A binder at this site has to satisfy two kinds of chemistry at once. The target, a response regulatory domain-containing protein from Rickettsiales, presents charged and polar side chains that need partners when buried, alongside hydrophobic ones that need a close fit. The binder is a nanobody.

Target sequence: MPTIDKKKNVILFIDDEKICHTLVELIIPNFTDFKLVGAFDGEGAIELAARYANSLCLVISDVILPDMTGYDIFKTLKQNDKFAKLPFIFQTGLGSQEEELKKNINEGVQILYKPYNQTDLLAAIDKACPKEER

Starting nanobody: EVQLVESGGGLVQPGGSLRLSCTTSTSISSLNSVGWYRQAPGKQRELVASILSNGYKNYADSMKGRFTISRDNARNTVFLEMNNLTTEDTAVYYCNADKLVGVINAIDYWGQGTQVTVSS

This is the structural model for those sequences.
Amino acid sequence: MPTIDKKKNVILFIDDEKICHTLVELIIPNFTDFKLVGAFDGEGAIELAARYANSLCLVISDVILPDMTGYDIFKTLKQNDKFAKLPFIFQTGLGSQEEELKKNINEGVQILYKPYNQTDLLAAIDKACPKEER
Amino acid sequence: EVQLVESGGGLVQPGGSLRLSCTTSTSISSLNSVGWYRQAPGKQRELVASILSNGYKNYADSMKGRFTISRDNARNTVFLEMNNLTTEDTAVYYCNADKLVGVINAIDYWGQGTQVTVSS
Repeated sequence: MPTIDKKKNVILFIDDEKICHTLVELIIPNFTDFKLVGAFDGEGAIELAARYANSLCLVISDVILPDMTGYDIFKTLKQNDKFAKLPFIFQTGLGSQEEELKKNINEGVQILYKPYNQTDLLAAIDKACPKEER
Repeated sequence: EVQLVESGGGLVQPGGSLRLSCTTSTSISSLNSVGWYRQAPGKQRELVASILSNGYKNYADSMKGRFTISRDNARNTVFLEMNNLTTEDTAVYYCNADKLVGVINAIDYWGQGTQVTVSS
């Protein structure tokens, strides 16, 4: 029996607030072909990323989490070659210095400013994981 | 601006152990992570282990079980204990740290490296 092809079809959503997970679960599975997995803290996110390593195509993370920052998750995952090309979207609220953030953004990293709507979320996902490349 | 000084490298026989130290010029709690990379001749630099400010430890898969990272915040020192060494562990070992300068941007700092040689 041949090996079953695995598609890059999993989005990891990281947010410590349950209501944010509920909202994203109403959008992503209903308007895309992605499977959504959720984590509420950084350690859980890293464990889930490892579990779905072969299927993971995108991480959407808060910048601030109870145990670490979204940047800490980014750095930790990027230390593993399996995730070298994995795109990240960071979601952050008001009060950030946008000019400084944009100056140092690496390839495959986007910032999504809260509050965002369904259109902004889906556009960011499509930019990060275009259908032509999966 | 952040200086990292490695020590503890040297020559050891196969099966032996070494403890590397990295002393930072600033408080470890002000850094996002401190860790160890290594580079053997002709090979790319690779992660060995890192420790986040909250204590979370990350090991490269090939290092798990043989190497242990730890820290002493009072002495601004991070340790790498290396056990059951083989000739394939011969490399220059570098201390690395990063510090956030914005919400998602960091500056990396590197030490000068310490040579570990495993030879019979």

Numbering runs sequentially along each chain, without an antibody scheme. All structures and binding effects here are computed, so they are plausible estimates rather than measurements. Every mutation is made in the nanobody, on the current lead, which is initially the starting design.

## Candidate 1: p.Val103Ile

Val103, in CDR3, rests against the target's Val63 and Leu101. As a variant of the current lead, p.Val103Ile is predicted to be a stronger binder, and it is carried forward. Ile103 keeps the Val63 contact but not the one with Leu101. The extra carbon may suit this hydrophobic spot, though the contacts alone do not explain the gain.

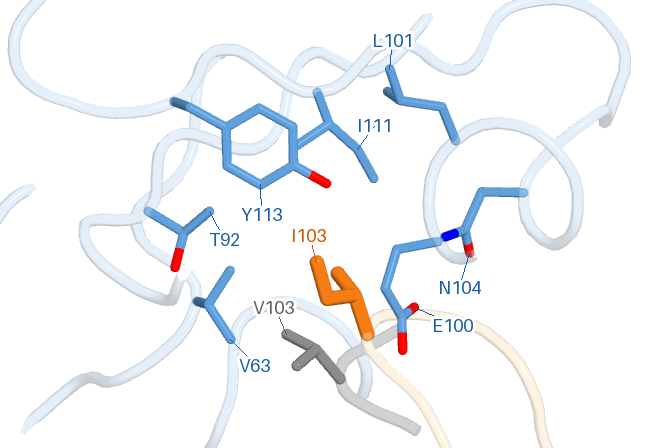
p.Val103Ile, with the old side chain gray, the new one orange, and target residues including Val63 and Leu101 blue. In every panel, a dashed line is a polar contact in that particular model; only those that persist from model to model count as bonds in the text.

## Candidate 2: p.Asn32Gln

Asn32, in CDR1, hydrogen bonds to the target's Asp72. Under p.Asn32Gln, the interaction is expected to be disfavoured, so the lead stands. Gln32 preserves the bond and also lies against the target's Tyr71 and Asp72. A longer, more flexible amide probably costs more to hold in place.

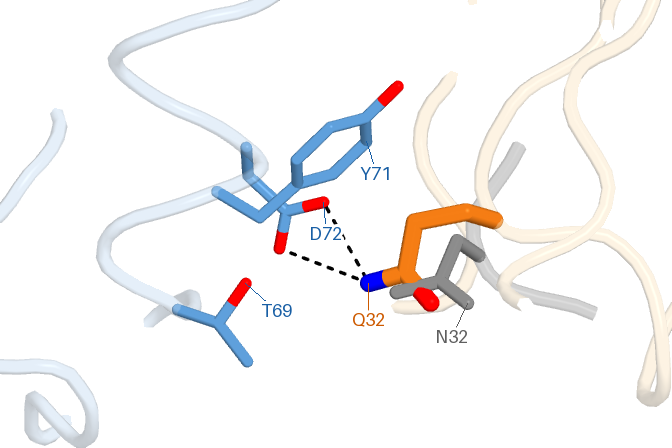
p.Asn32Gln beside target Thr69, Tyr71 and Asp72.

## Candidate 3: p.Ile104Arg

Ile104, in CDR3, touches the target's Phe90, Asn104 and Val109. Per the model, binding after p.Ile104Arg moves sharply downward, and the mutation is dropped. The variant cannot be placed reliably on the target. A long, charged side chain is presumably a poor match for these mostly hydrophobic neighbours.

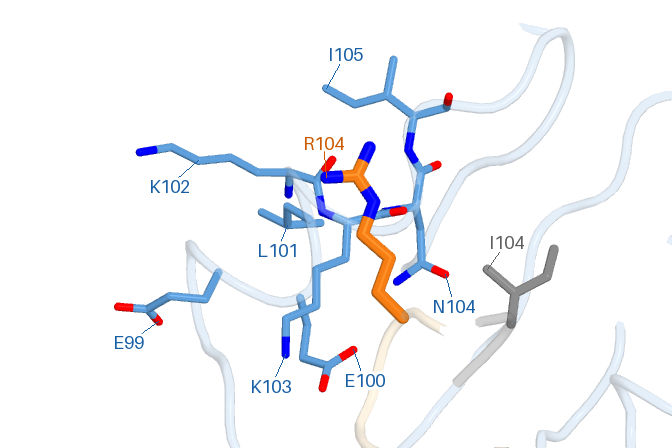
p.Ile104Arg overlaid on the earlier design's pose, near target Leu101, Asn104 and Ile105.

## Candidate 4: p.Ser33Thr

Ser33, in CDR1, hydrogen bonds to the target's Lys75. Predicted binding after p.Ser33Thr is, tentatively, improved, and this becomes the current lead. Thr33 only grazes the target's Lys75 and Gln79, so its contacts offer no explanation. Its branched side chain might steady the local backbone.

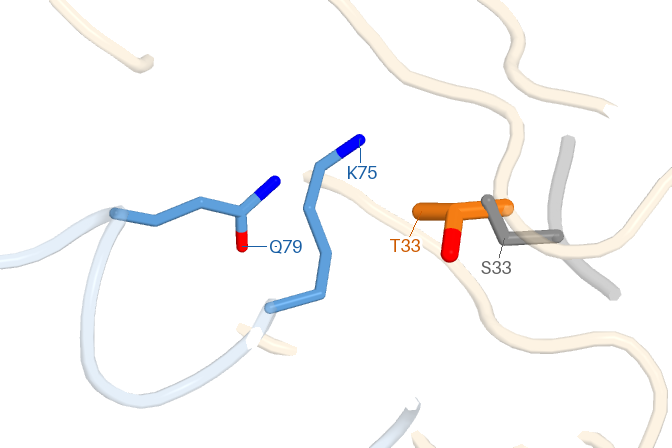
p.Ser33Thr with target Lys75 and Gln79.

## Candidate 5: p.Ser50Ala

Ser50, in CDR2, hydrogen bonds to the target's Gln79. Upon p.Ser50Ala, the complex is predicted to form much less readily, and serine stays. Ala50 hardly reaches Gln79. Because alanine is simply serine without its hydroxyl, the lost hydrogen bond is the likely cause.

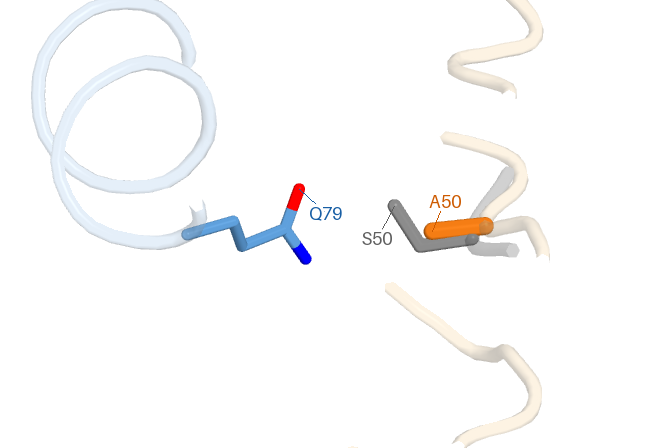
p.Ser50Ala facing target Gln79.

## Candidate 6: p.Asn32Ile

Asn32 still supplies its hydrogen bond to the target's Asp72. The p.Asn32Ile variant is modelled as a far weaker binder than the current lead and is set aside. No dependable binding arrangement emerges. Isoleucine cannot donate a side-chain hydrogen bond, which may explain why it costs more than glutamine does.

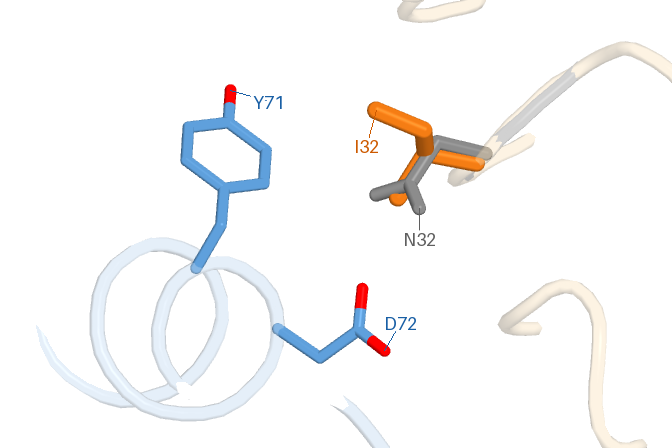
p.Asn32Ile superimposed on the earlier design's pose, beside target Tyr71 and Asp72.

## Candidate 7: p.Ile104Arg

This mutation returns on a lead that now carries Thr33, where Ile104 nestles against the target's Phe90 and Ile111. Under p.Ile104Arg, the predicted interaction is strongly disfavoured, and isoleucine remains. The binder's placement is again uncertain. The same result in both backgrounds suggests that this patch resists burying a bulky charge.

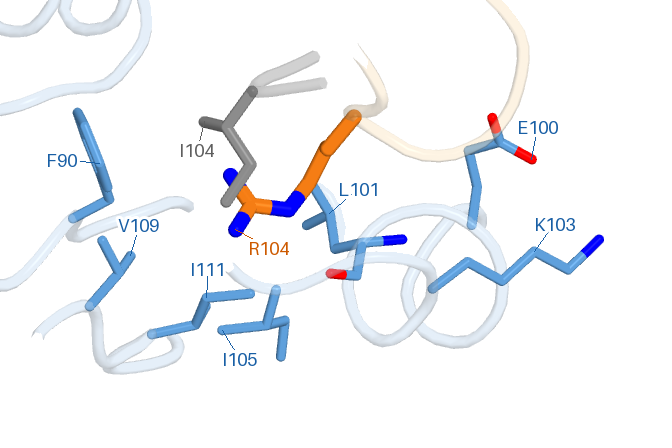
p.Ile104Arg overlaid on the earlier design's pose, near target Phe90, Val109 and Ile111.

## Candidate 8: p.Asn58Asp

Asn58, in CDR2, leans on the target's Thr76 and hydrogen bonds to its Gln79. Per the model, binding after p.Asn58Asp falls steeply, leaving the lead unchanged. The model settles on no clear complex. Aspartate has nearly the same shape, so the added charge or the missing hydrogen-bond donor is probably responsible.

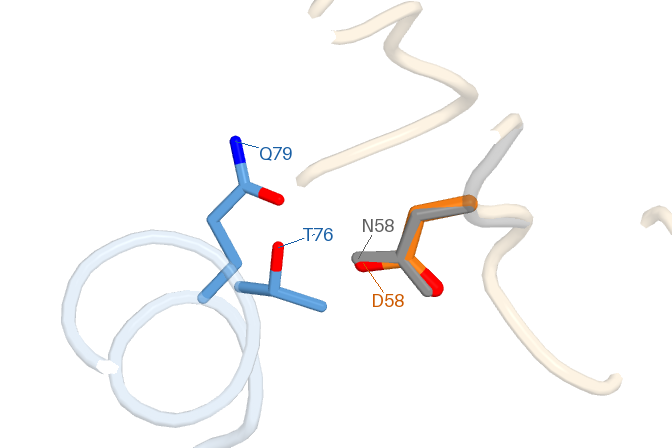
p.Asn58Asp placed on the earlier design's pose, with target Thr76 and Gln79.

## Candidate 9: p.Asp98Gln

Asp98, in CDR3, forms a salt bridge with the target's Lys75 and a hydrogen bond with its Tyr71. Expected binding after p.Asp98Gln is, tentatively, much reduced, and aspartate is kept. There is no trustworthy structure to inspect. Neutral glutamine cannot make the salt bridge, and its extra length may add to the penalty.

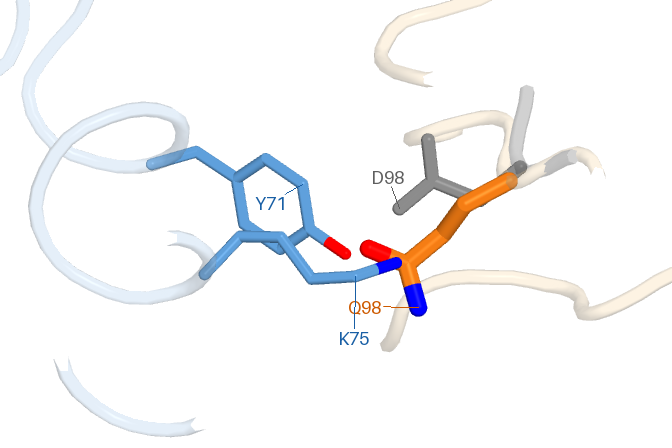
p.Asp98Gln superimposed on the earlier design's pose, with target Tyr71 and Lys75.

## Candidate 10: p.Asn54His

Asn54, in CDR2, hydrogen bonds to the backbone of the target's Asp67. Upon p.Asn54His, the modelled complex forms far less readily, so the lead holds. His54 retains that bond and touches the target's Met68, but the binder's Leu52 loses its own contact with Met68. The larger ring seems to disturb the neighbouring fit.

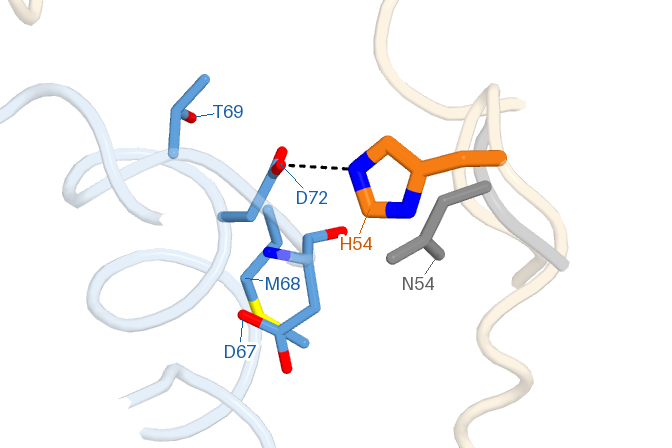
p.Asn54His near target Asp67, Met68, Thr69 and Asp72.

## Candidate 11: p.Ser50Pro

Ser50 remains hydrogen bonded to the target's Gln79. As a variant of the current lead, p.Ser50Pro is predicted to bind much more weakly and is discarded. Its position on the target is unresolved. Like alanine, proline lacks the hydroxyl, and its ring may also distort the backbone.

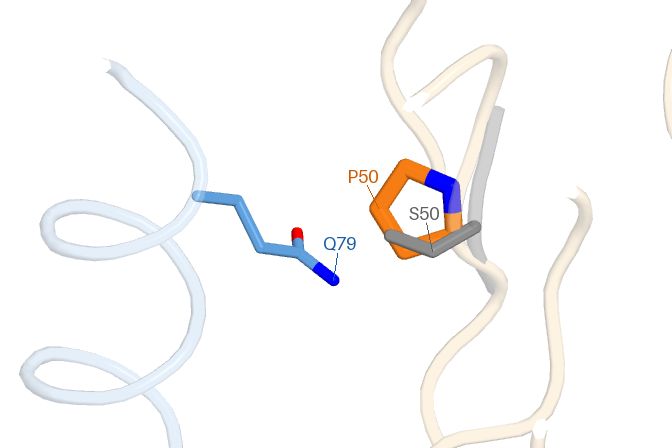
p.Ser50Pro overlaid on the earlier design's pose, facing target Gln79.

## Candidate 12: p.Val101Phe

Val101, in CDR3, makes no persistent contact with the target. Under p.Val101Phe, the interaction is expected to be heavily disfavoured, and valine stays.

Phe101 has no lasting contact either, but other binder residues respond. Thr33 gains contact with the target's Lys75, and Asn105 hydrogen bonds to the target's Asn104. Meanwhile, framework Tyr37 loses its bond to the target's Gln79, and Ile103 leaves the target's Leu94. The bulky ring may act indirectly by reshaping the loop.

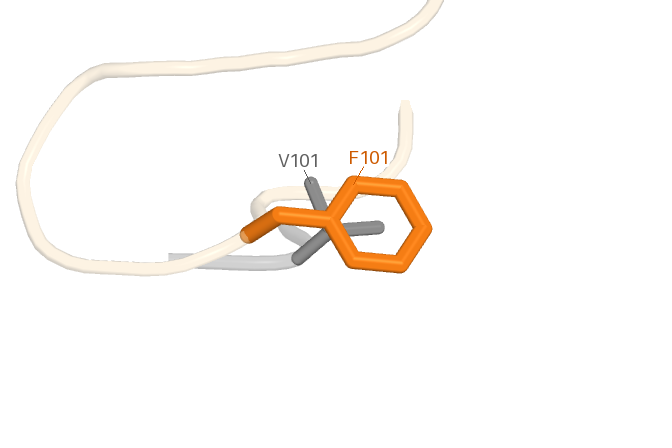
p.Val101Phe, with no target residue close enough to be drawn.

## Candidate 13: p.Gly102Ser

Gly102, in CDR3, has no consistent partner on the target. Per the model, binding after p.Gly102Ser moves upward, making this the current lead. Ser102 merely brushes the target's Leu101, which seems too little to explain the gain. Replacing flexible glycine may help hold the loop in its binding shape.

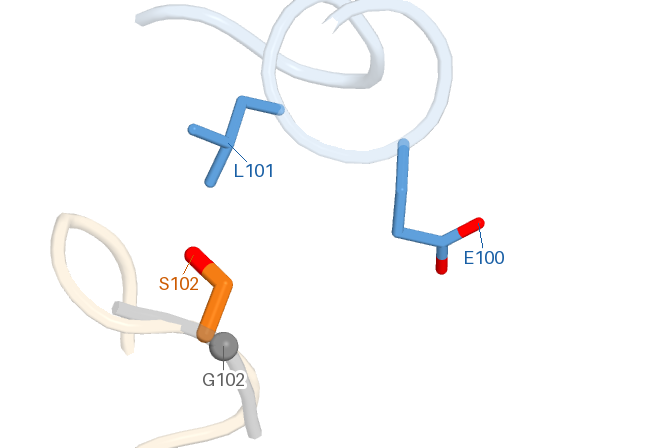
p.Gly102Ser beside target Glu100 and Leu101.

## Candidate 14: p.Asn54Lys

Asn54 continues to hydrogen bond to the target's Asp67 backbone. Predicted binding after p.Asn54Lys is, tentatively, greatly reduced, and asparagine is retained.

Lys54 bonds instead to the target's Leu65 backbone and lies along its Asp67 and Met68, while the binder's Ser53 gains hydrogen bonding to the target's Asp72. However, the binder's Ser50, Tyr56 and Asn58 lose their respective contacts with the target's Gln79, Ile46 and Thr76. As with histidine, a larger residue appears to unseat the rest of CDR2.

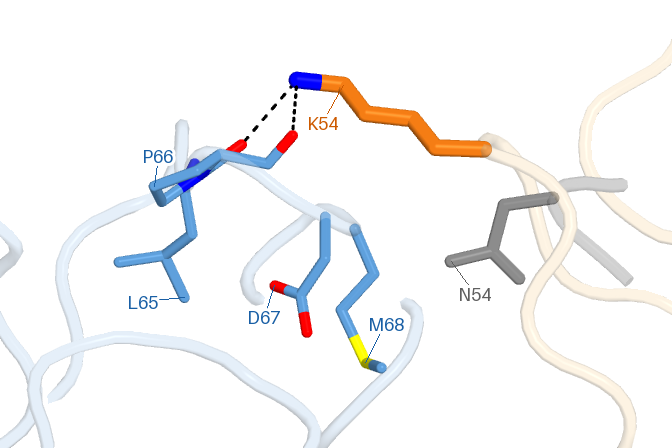
p.Asn54Lys alongside target Leu65, Pro66, Asp67 and Met68.

## Candidate 15: p.Leu52Asn

Leu52, in CDR2, sits against the target's Met68 and Asp72. Upon p.Leu52Asn, the complex is predicted to form much less readily, and leucine is kept. The model finds no convincing way to dock this variant. A polar amide probably cannot replace leucine's hydrophobic contact with methionine.

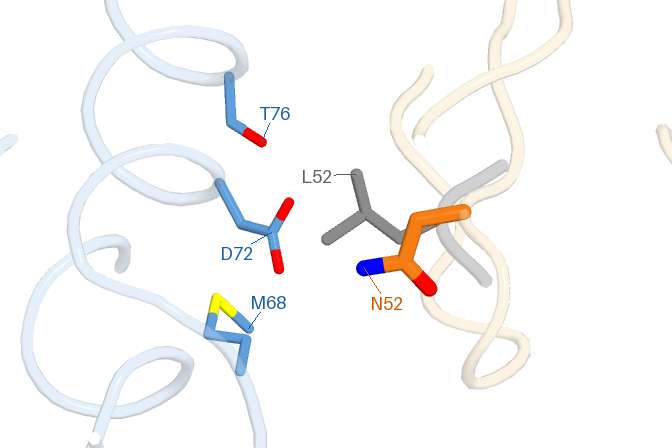
p.Leu52Asn placed on the earlier design's pose, near target Met68, Asp72 and Thr76.

## What this target asks of a binder

The best design overall carries p.Ser33Thr/p.Gly102Ser/p.Val103Ile. It is predicted to bind far better than the starting nanobody, with moderate confidence in the modelled interface.

Final nanobody: EVQLVESGGGLVQPGGSLRLSCTTSTSISSLNTVGWYRQAPGKQRELVASILSNGYKNYADSMKGRFTISRDNARNTVFLEMNNLTTEDTAVYYCNADKLVSIINAIDYWGQGTQVTVSS

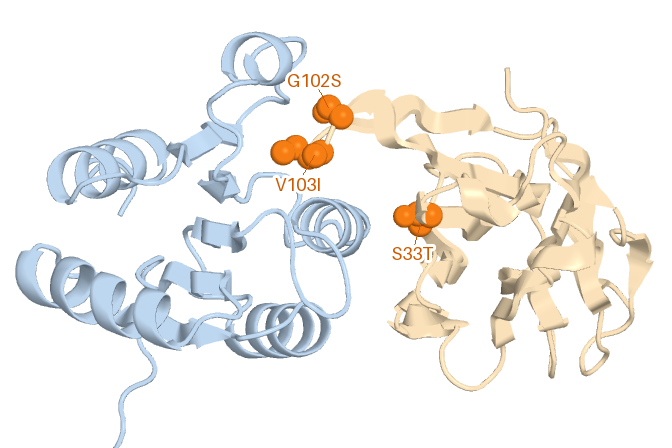
The whole final complex, with the target pale blue, the binder pale orange and the side chains that differ from the start as orange spheres.

On the polar side, the predictions favour compact, well-matched partners. The binder's Asn32 meets the target's Asp72, and Asn54 meets its Asp67 backbone. The target's Gln79 draws on the binder's Ser50 hydroxyl and neutral Asn58, while its Lys75 pairs with acidic Asp98. The binder's Tyr37 and Asp108 also engage Gln79 and Lys75, respectively, but are untested.

On the hydrophobic side, the predictions favour aliphatic side chains: Leu52 against the target's Met68, Ile103 against its Val63, Leu94 and Leu101, and Ile104 against its Phe90 and Ile111. At the margins, they prefer the modest additions of Thr33 and Ser102.

They argue against removing the polar partners, adding charge at binder positions 58 or 104, making position 52 polar, or enlarging positions 32, 54 or 101. New contacts at a mutated residue are no assurance of better predicted binding, especially when its neighbours lose theirs.